# Side-chain swaps in an antibody Fv against ACR

The target was ACR, from Archaea: MKIRFNKKSFSLDVKTVSPFGKFTGLMFKSRNTSNLLFKFHQNELCTIHSFFVFFPFLAIWLDKNNNVLEWNFVRSFTLAVTPKNSPAMLIELPLNRKNLDIFSLFVDKKETFKYL

The starting Fv, numbered sequentially along each chain: VH: EVQLVESGPALVKPTQTLTLTCSFSGFSLTEDGSMVSWIRQPPGKALEWLALIVYYDGEDYITYSSSLKTRLTISKDTSKSQVVLTMTNMDPVDTATYYCARSSEEHPELRLVFDLWGRGTLVTVSS VL: QPVLTQPPSASGTPGQRVTISCSGSSSIIRVTLVSWYQQVPGTAPKLLIYGNSKRPSGVPDRFSGSKSATSASLAISGLQSEDEADYYCAAIDYIHPFSWVFGGGTKLTVL

All structures and outcomes here were predicted by a model, and none was tested experimentally.

## Heavy-chain Y61→W/P108→I

With heavy-chain Y61→W/P108→I, the binder was predicted to hold the target more tightly. In CDR-H2, tryptophan kept tyrosine's contacts with target F54, S76 and F77. In CDR-H3, proline had made no steady contact, whereas isoleucine settled against target F20, T24, M27 and F28.

Covering that largely greasy patch was a plausible source of the gain, though neither swap was tried alone. This variant became the template, the design on which further swaps were made.

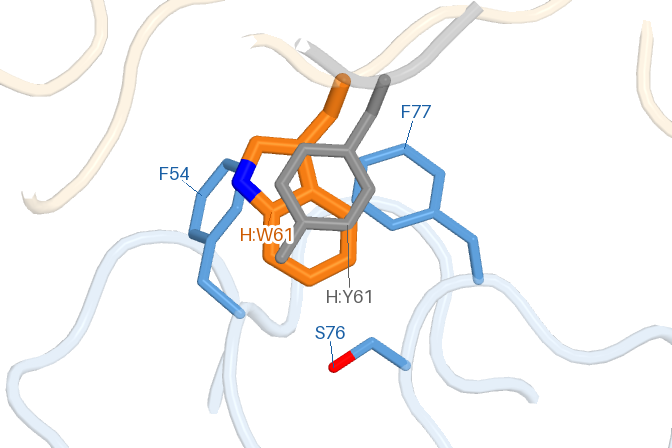
Heavy-chain Y61→W beside target F54, S76 and F77, with the old side chain gray, the new one orange and target residues blue. Each close-up shows one of several predicted models, with close polar atoms joined by dashes; the text goes by what most predictions agree on, which may be fewer bonds.

## Heavy-chain D57→E

With heavy-chain D57→E, predicted binding improved. The CDR-H2 aspartate had no steady partner on the target, while glutamate, one methylene longer, just grazed target S30. Elsewhere, light-chain Y94 picked up target F51. Extra reach or a small shift in pose may have helped, but so faint a touch explained little by itself. E57 joined the template.

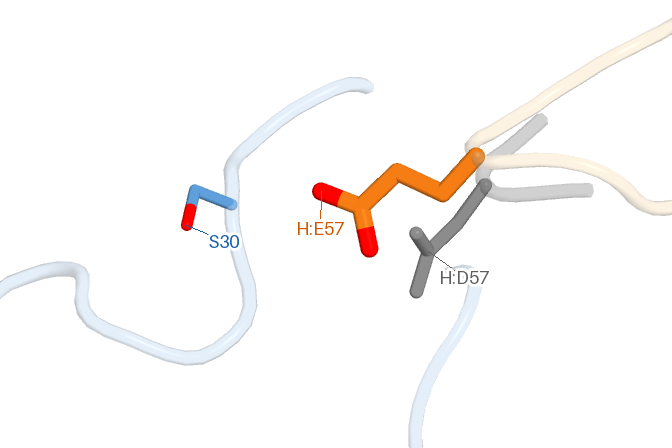
Heavy-chain D57→E next to target S30.

## Heavy-chain L52→E/Y56→F

Introducing heavy-chain L52→E/Y56→F into CDR-H2 sharply lowered the computed affinity. Leucine had rested against target F52, but glutamate only brushed target F52 and F77. At heavy-chain 56, phenylalanine kept target F28 and F54 and leaned on K29, giving up tyrosine's hydrogen bonds to the backbone of target K29 and S30.

Either a charge among aromatic rings or the missing hydrogen bonds could have been costly, and this variant could not separate the two. The template stayed as it was.

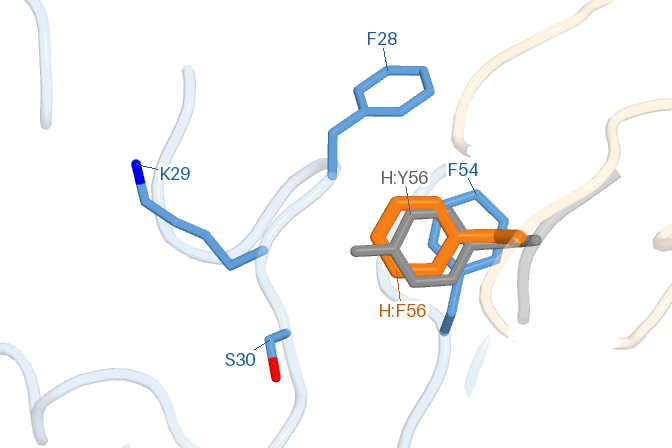
Heavy-chain Y56→F with target F28, K29, S30 and F54.

## Heavy-chain L52→I

Carrying heavy-chain L52→I, the binder was badly impaired in modelled binding relative to the template. Isoleucine still met target F52, but its neighbors shifted. Light-chain F98 lost target F52, heavy-chain V54 gained it, heavy-chain M35 reached target F28, and light-chain W100 reached target F51.

Isoleucine branches closer to the backbone than leucine, so the result suggested that shape mattered here as well as greasiness. Leucine was kept.

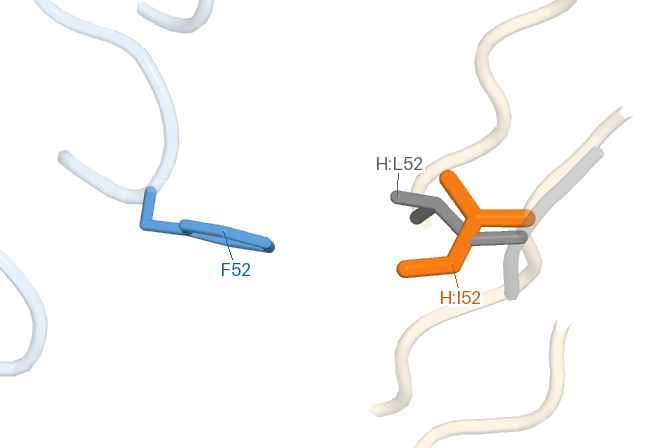
Heavy-chain L52→I against target F52.

## Heavy-chain L52→Y/light-chain L33→I

The takeaway for heavy-chain L52→Y/light-chain L33→I was that predicted binding deteriorated greatly. Tyrosine added target F77 to leucine's contact with target F52, and the CDR-L1 isoleucine added target F20 to F23. Meanwhile, heavy-chain I108 lost target F20 and light-chain Y94 lost target F51. The bulkier ring may have nudged the interface out of register, although the swaps came together. Neither was retained.

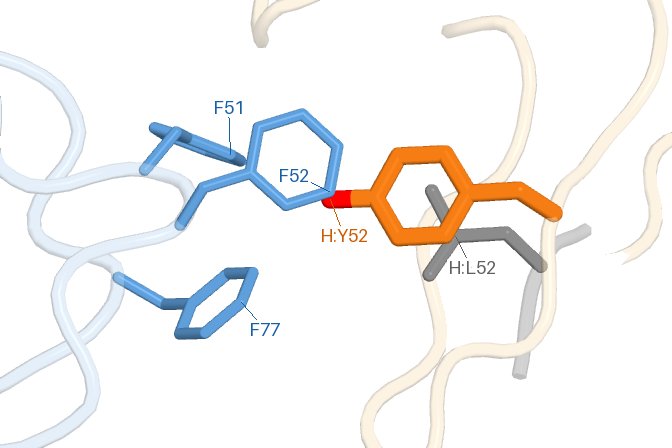
Heavy-chain L52→Y among target F51, F52 and F77.

## Heavy-chain R111→Y/light-chain Y94→M

The model's guess was that heavy-chain R111→Y/light-chain Y94→M weakened binding severely. In the template, the CDR-H3 arginine lay against target F28, and the CDR-L3 tyrosine against target M27, H49 and F51. The variant could not be placed reliably on the target, leaving no new contacts to explain the loss. Both swaps were dropped.

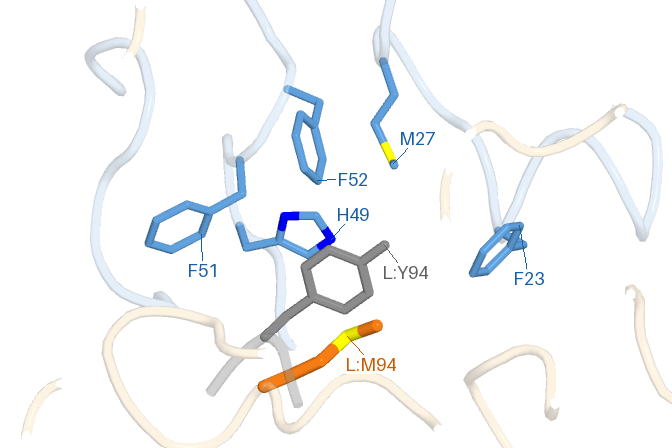
Light-chain Y94→M, laid onto the template's pose, with target F23, M27, H49, F51 and F52.

## Heavy-chain L52→F/light-chain Y94→N

With heavy-chain L52→F/light-chain Y94→N, the binder appeared in the model to bind far less tightly. No trustworthy pose emerged, so the fate of leucine's contact with target F52, and tyrosine's with target M27, H49 and F51, was unknown. Phenylalanine may have crowded its site, or the small, polar asparagine may have left a mostly hydrophobic surface uncovered. The template was unchanged.

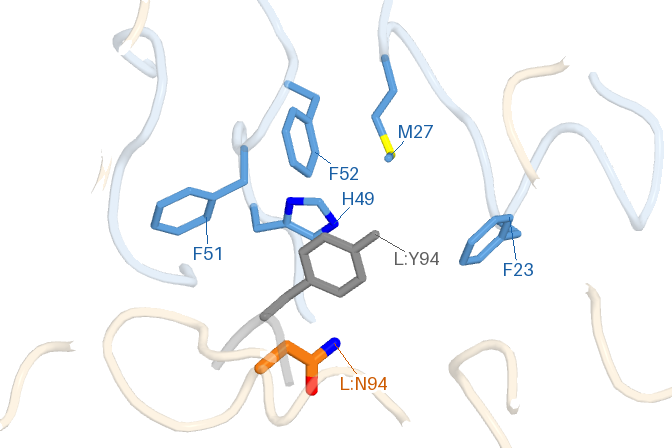
Light-chain Y94→N, overlaid on the template's pose, near target F23, M27, H49, F51 and F52.

## Heavy-chain V54→I/Y56→P

With heavy-chain V54→I/Y56→P, computed binding weakened drastically. Valine had touched target F54 and F77, while tyrosine had met target F28 and F54 and hydrogen-bonded to the target backbone. The variant's position on the target was too uncertain to read. Proline removes the aromatic ring and restricts the backbone, so it may have distorted CDR-H2, but isoleucine could also have contributed. Neither went forward.

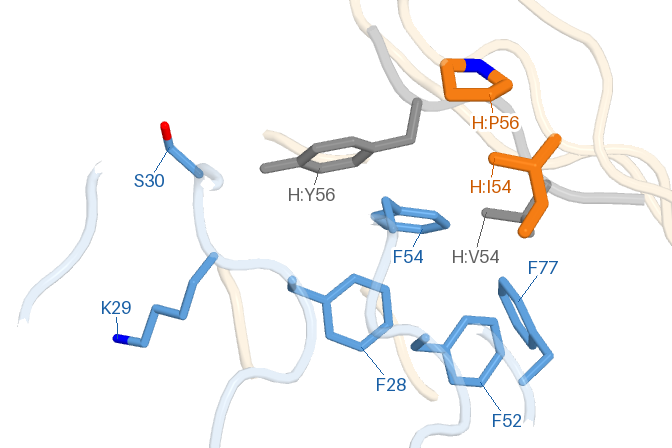
Heavy-chain V54→I/Y56→P with target F28, K29, S30, F52, F54 and F77.

## Heavy-chain Y56→F

Introducing heavy-chain Y56→F alone raised the predicted affinity. The ring stayed against target F28 and F54, and packing against target K29 replaced the hydrogen bonds to the K29 and S30 backbone. A hydroxyl must shed water to form such bonds, and perhaps these had not repaid that cost.

F56 entered the template. The result also pointed to the glutamate as the trouble in the earlier heavy-chain L52→E/Y56→F variant.

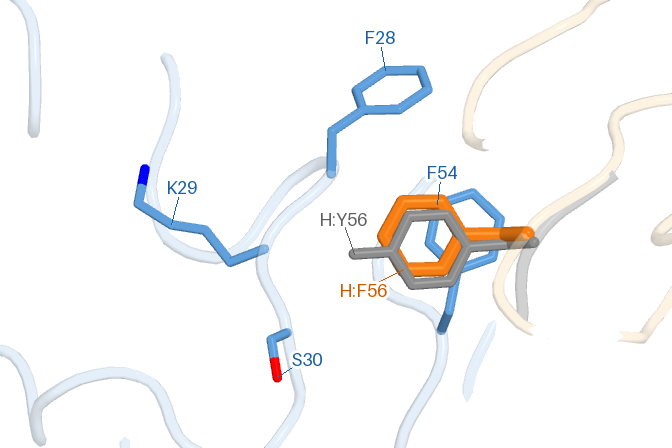
Heavy-chain Y56→F beside target F28, K29, S30 and F54.

## Light-chain L33→I

Carrying light-chain L33→I, the binder fell behind the template in predicted binding. Leucine had touched target F23, whereas isoleucine touched both F20 and F23, and light-chain Y94 also gained target F23. These contacts did not explain the decline, a reminder that touching more residues need not mean fitting better. Leucine stayed.

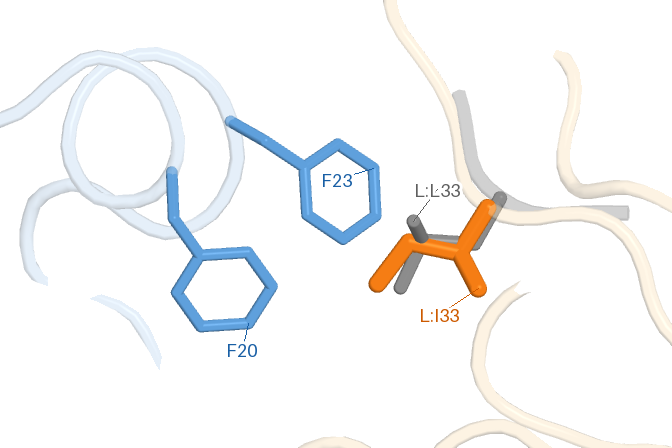
Light-chain L33→I next to target F20 and F23.

## Heavy-chain E57→M/light-chain F98→Y

For heavy-chain E57→M/light-chain F98→Y, the takeaway was a steep drop in expected binding. Methionine lost glutamate's glancing contact with target S30. In CDR-L3, tyrosine kept target F51 but let go of F52.

The changes spread. Heavy-chain V54 gained target F52, light-chain T32 and I92 gained target F23 and F51 respectively, and light-chain Y94 and I95 lost target F51 and T47. The added hydroxyl may have suited this aromatic cluster poorly, though its effect was not isolated. Both swaps were discarded.

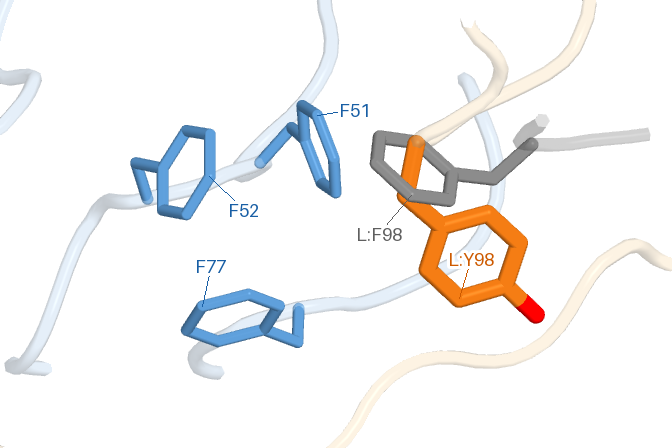
Light-chain F98→Y with target F51, F52 and F77.

## Heavy-chain I108→R/light-chain Y94→L

The prediction was that heavy-chain I108→R/light-chain Y94→L greatly weakened binding. Arginine traded isoleucine's packing across target F20, T24, M27 and F28 for hydrogen bonds to T24 and the M27 backbone. It also lay against target K29, bringing positive charges together. The light-chain leucine kept target H49 and F51 but exchanged M27 for F23, while light-chain T32 gained target F23 and light-chain I95 lost target T47.

Repulsion and lost hydrophobic cover were plausible costs, as was the missing tyrosine ring. The template stood.

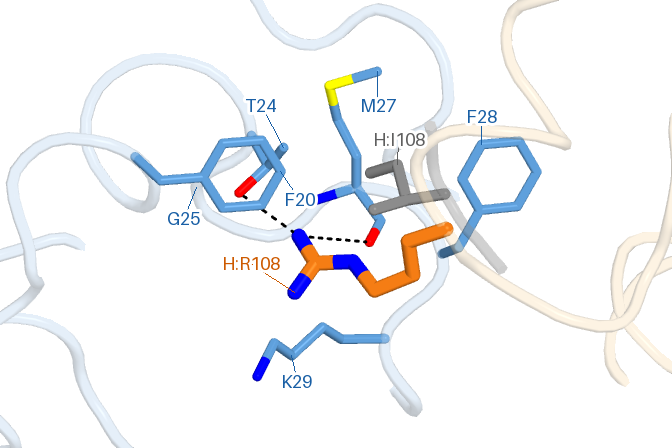
Heavy-chain I108→R among target F20, T24, G25, M27, F28 and K29.

## Heavy-chain F56→P/light-chain L33→V

With heavy-chain F56→P/light-chain L33→V, the binder was expected to grip the target much less tightly. Phenylalanine had covered target F28, K29 and F54, and leucine had reached target F23. The model found no dependable arrangement for the variant. Both replacements were smaller and may have fallen short of those partners, and proline again risked bending the loop. Neither was adopted.

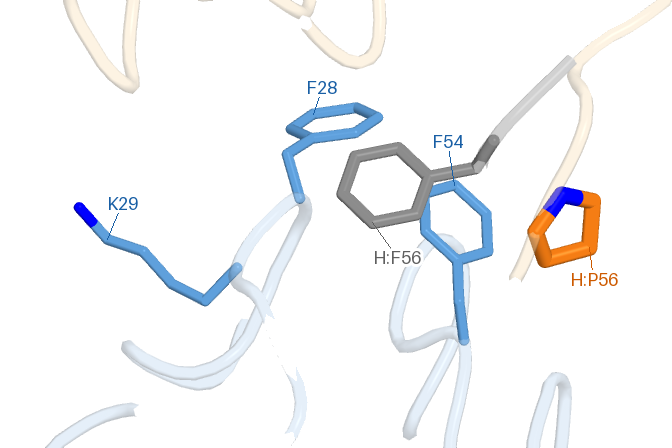
Heavy-chain F56→P with target F28, K29 and F54.

## Heavy-chain E57→D/light-chain Y94→V

With heavy-chain E57→D/light-chain Y94→V, modelled binding became far weaker. Aspartate no longer reached target S30, and valine held on to target H49 while losing M27 and F51. Light-chain T32 and L33 gained target F23 and F20 respectively, but light-chain I95 lost target T47. The variant undid an earlier gain and removed a broad ring, so both swaps probably contributed. It was set aside.

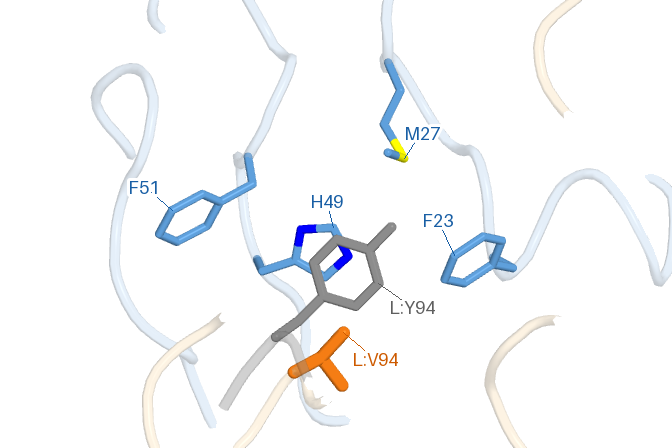
Light-chain Y94→V near target F23, M27, H49 and F51.

## Heavy-chain W61→L

Introducing heavy-chain W61→L cut the predicted affinity steeply. Leucine still met target F54 and F77 but missed S76, and heavy-chain F56 slipped off target K29. Tryptophan's wide, flat ring seemed to span these target loops in a way that a smaller aliphatic side chain could not. W61 remained in the template.

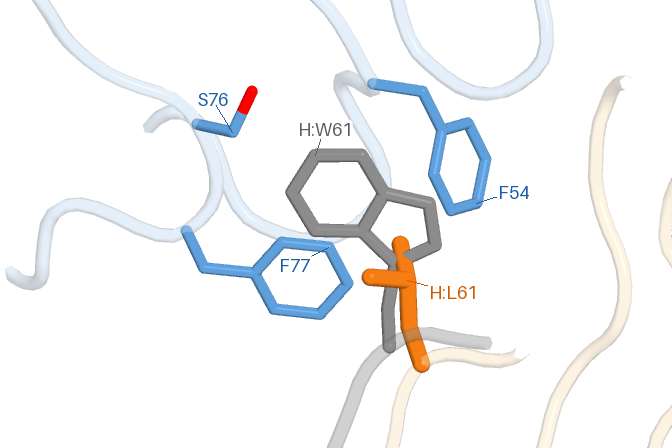
Heavy-chain W61→L beside target F54, S76 and F77.

## Heavy-chain I108→L

Carrying heavy-chain I108→L, the binder was impaired in computed binding compared with the template. Leucine retained target F20, T24 and F28 but lost M27, and light-chain I95 lost target T47. Since the two side chains are isomers, isoleucine's branching presumably fitted the patch better. Isoleucine was kept.

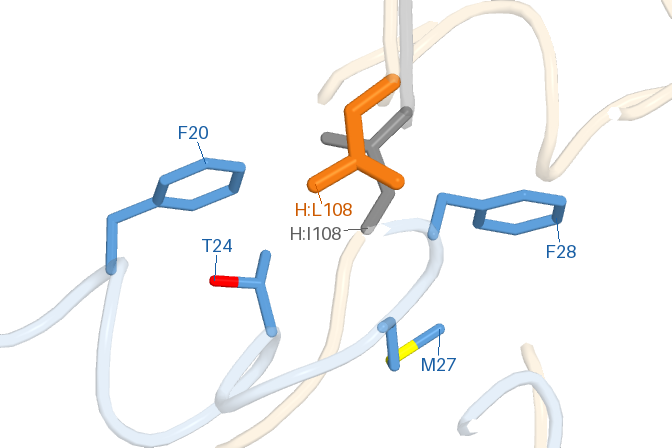
Heavy-chain I108→L with target F20, T24, M27 and F28.

## The final design and what ACR wants

The best design carried heavy-chain Y56→F/D57→E/Y61→W/P108→I with the light chain unchanged. It was predicted to bind far better than the start, and its interface was modelled with confidence.

Final sequence: VH: EVQLVESGPALVKPTQTLTLTCSFSGFSLTEDGSMVSWIRQPPGKALEWLALIVYFEGEDWITYSSSLKTRLTISKDTSKSQVVLTMTNMDPVDTATYYCARSSEEHIELRLVFDLWGRGTLVTVSS VL: QPVLTQPPSASGTPGQRVTISCSGSSSIIRVTLVSWYQQVPGTAPKLLIYGNSKRPSGVPDRFSGSKSATSASLAISGLQSEDEADYYCAAIDYIHPFSWVFGGGTKLTVL

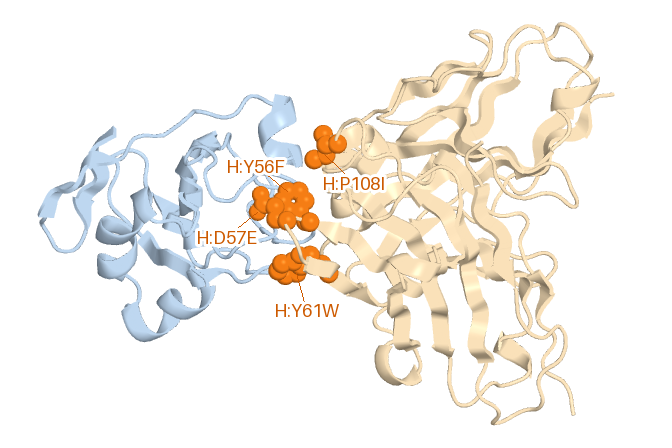
The whole final complex, with the target pale blue, the binder pale orange and the side chains that differ from the start as orange spheres.

The predictions favored closely fitted hydrophobic side chains against this phenylalanine-rich surface. In heavy-chain CDR-H2, that meant leucine at 52 against target F52, phenylalanine at 56 against target F28, K29 and F54, and tryptophan at 61 across target F54, S76 and F77. Glutamate was preferred at heavy-chain 57, on the rim near target S30. In CDR-H3, isoleucine at 108 best suited the patch formed by target F20, T24, M27 and F28.

On the light chain, the predictions favored L33 against target F23. They also supported keeping light-chain Y94 on target M27, H49 and F51, and light-chain F98 on target F51 and F52, although those rings were only replaced in paired swaps. Heavy-chain M35, V54, E109, R111 and L112 and light-chain I95 and W100 completed the interface, but none was varied alone.

The models argued against charge in the hydrophobic patches at heavy-chain 52 and 108, proline at heavy-chain 56, and smaller side chains at heavy-chain 61 or light-chain 94, with much of that evidence again coming from pairs. Even exchanging leucine and isoleucine lowered predicted binding at heavy-chain 52, heavy-chain 108 and light-chain 33, so each site appeared to want a particular shape as well as a greasy side chain.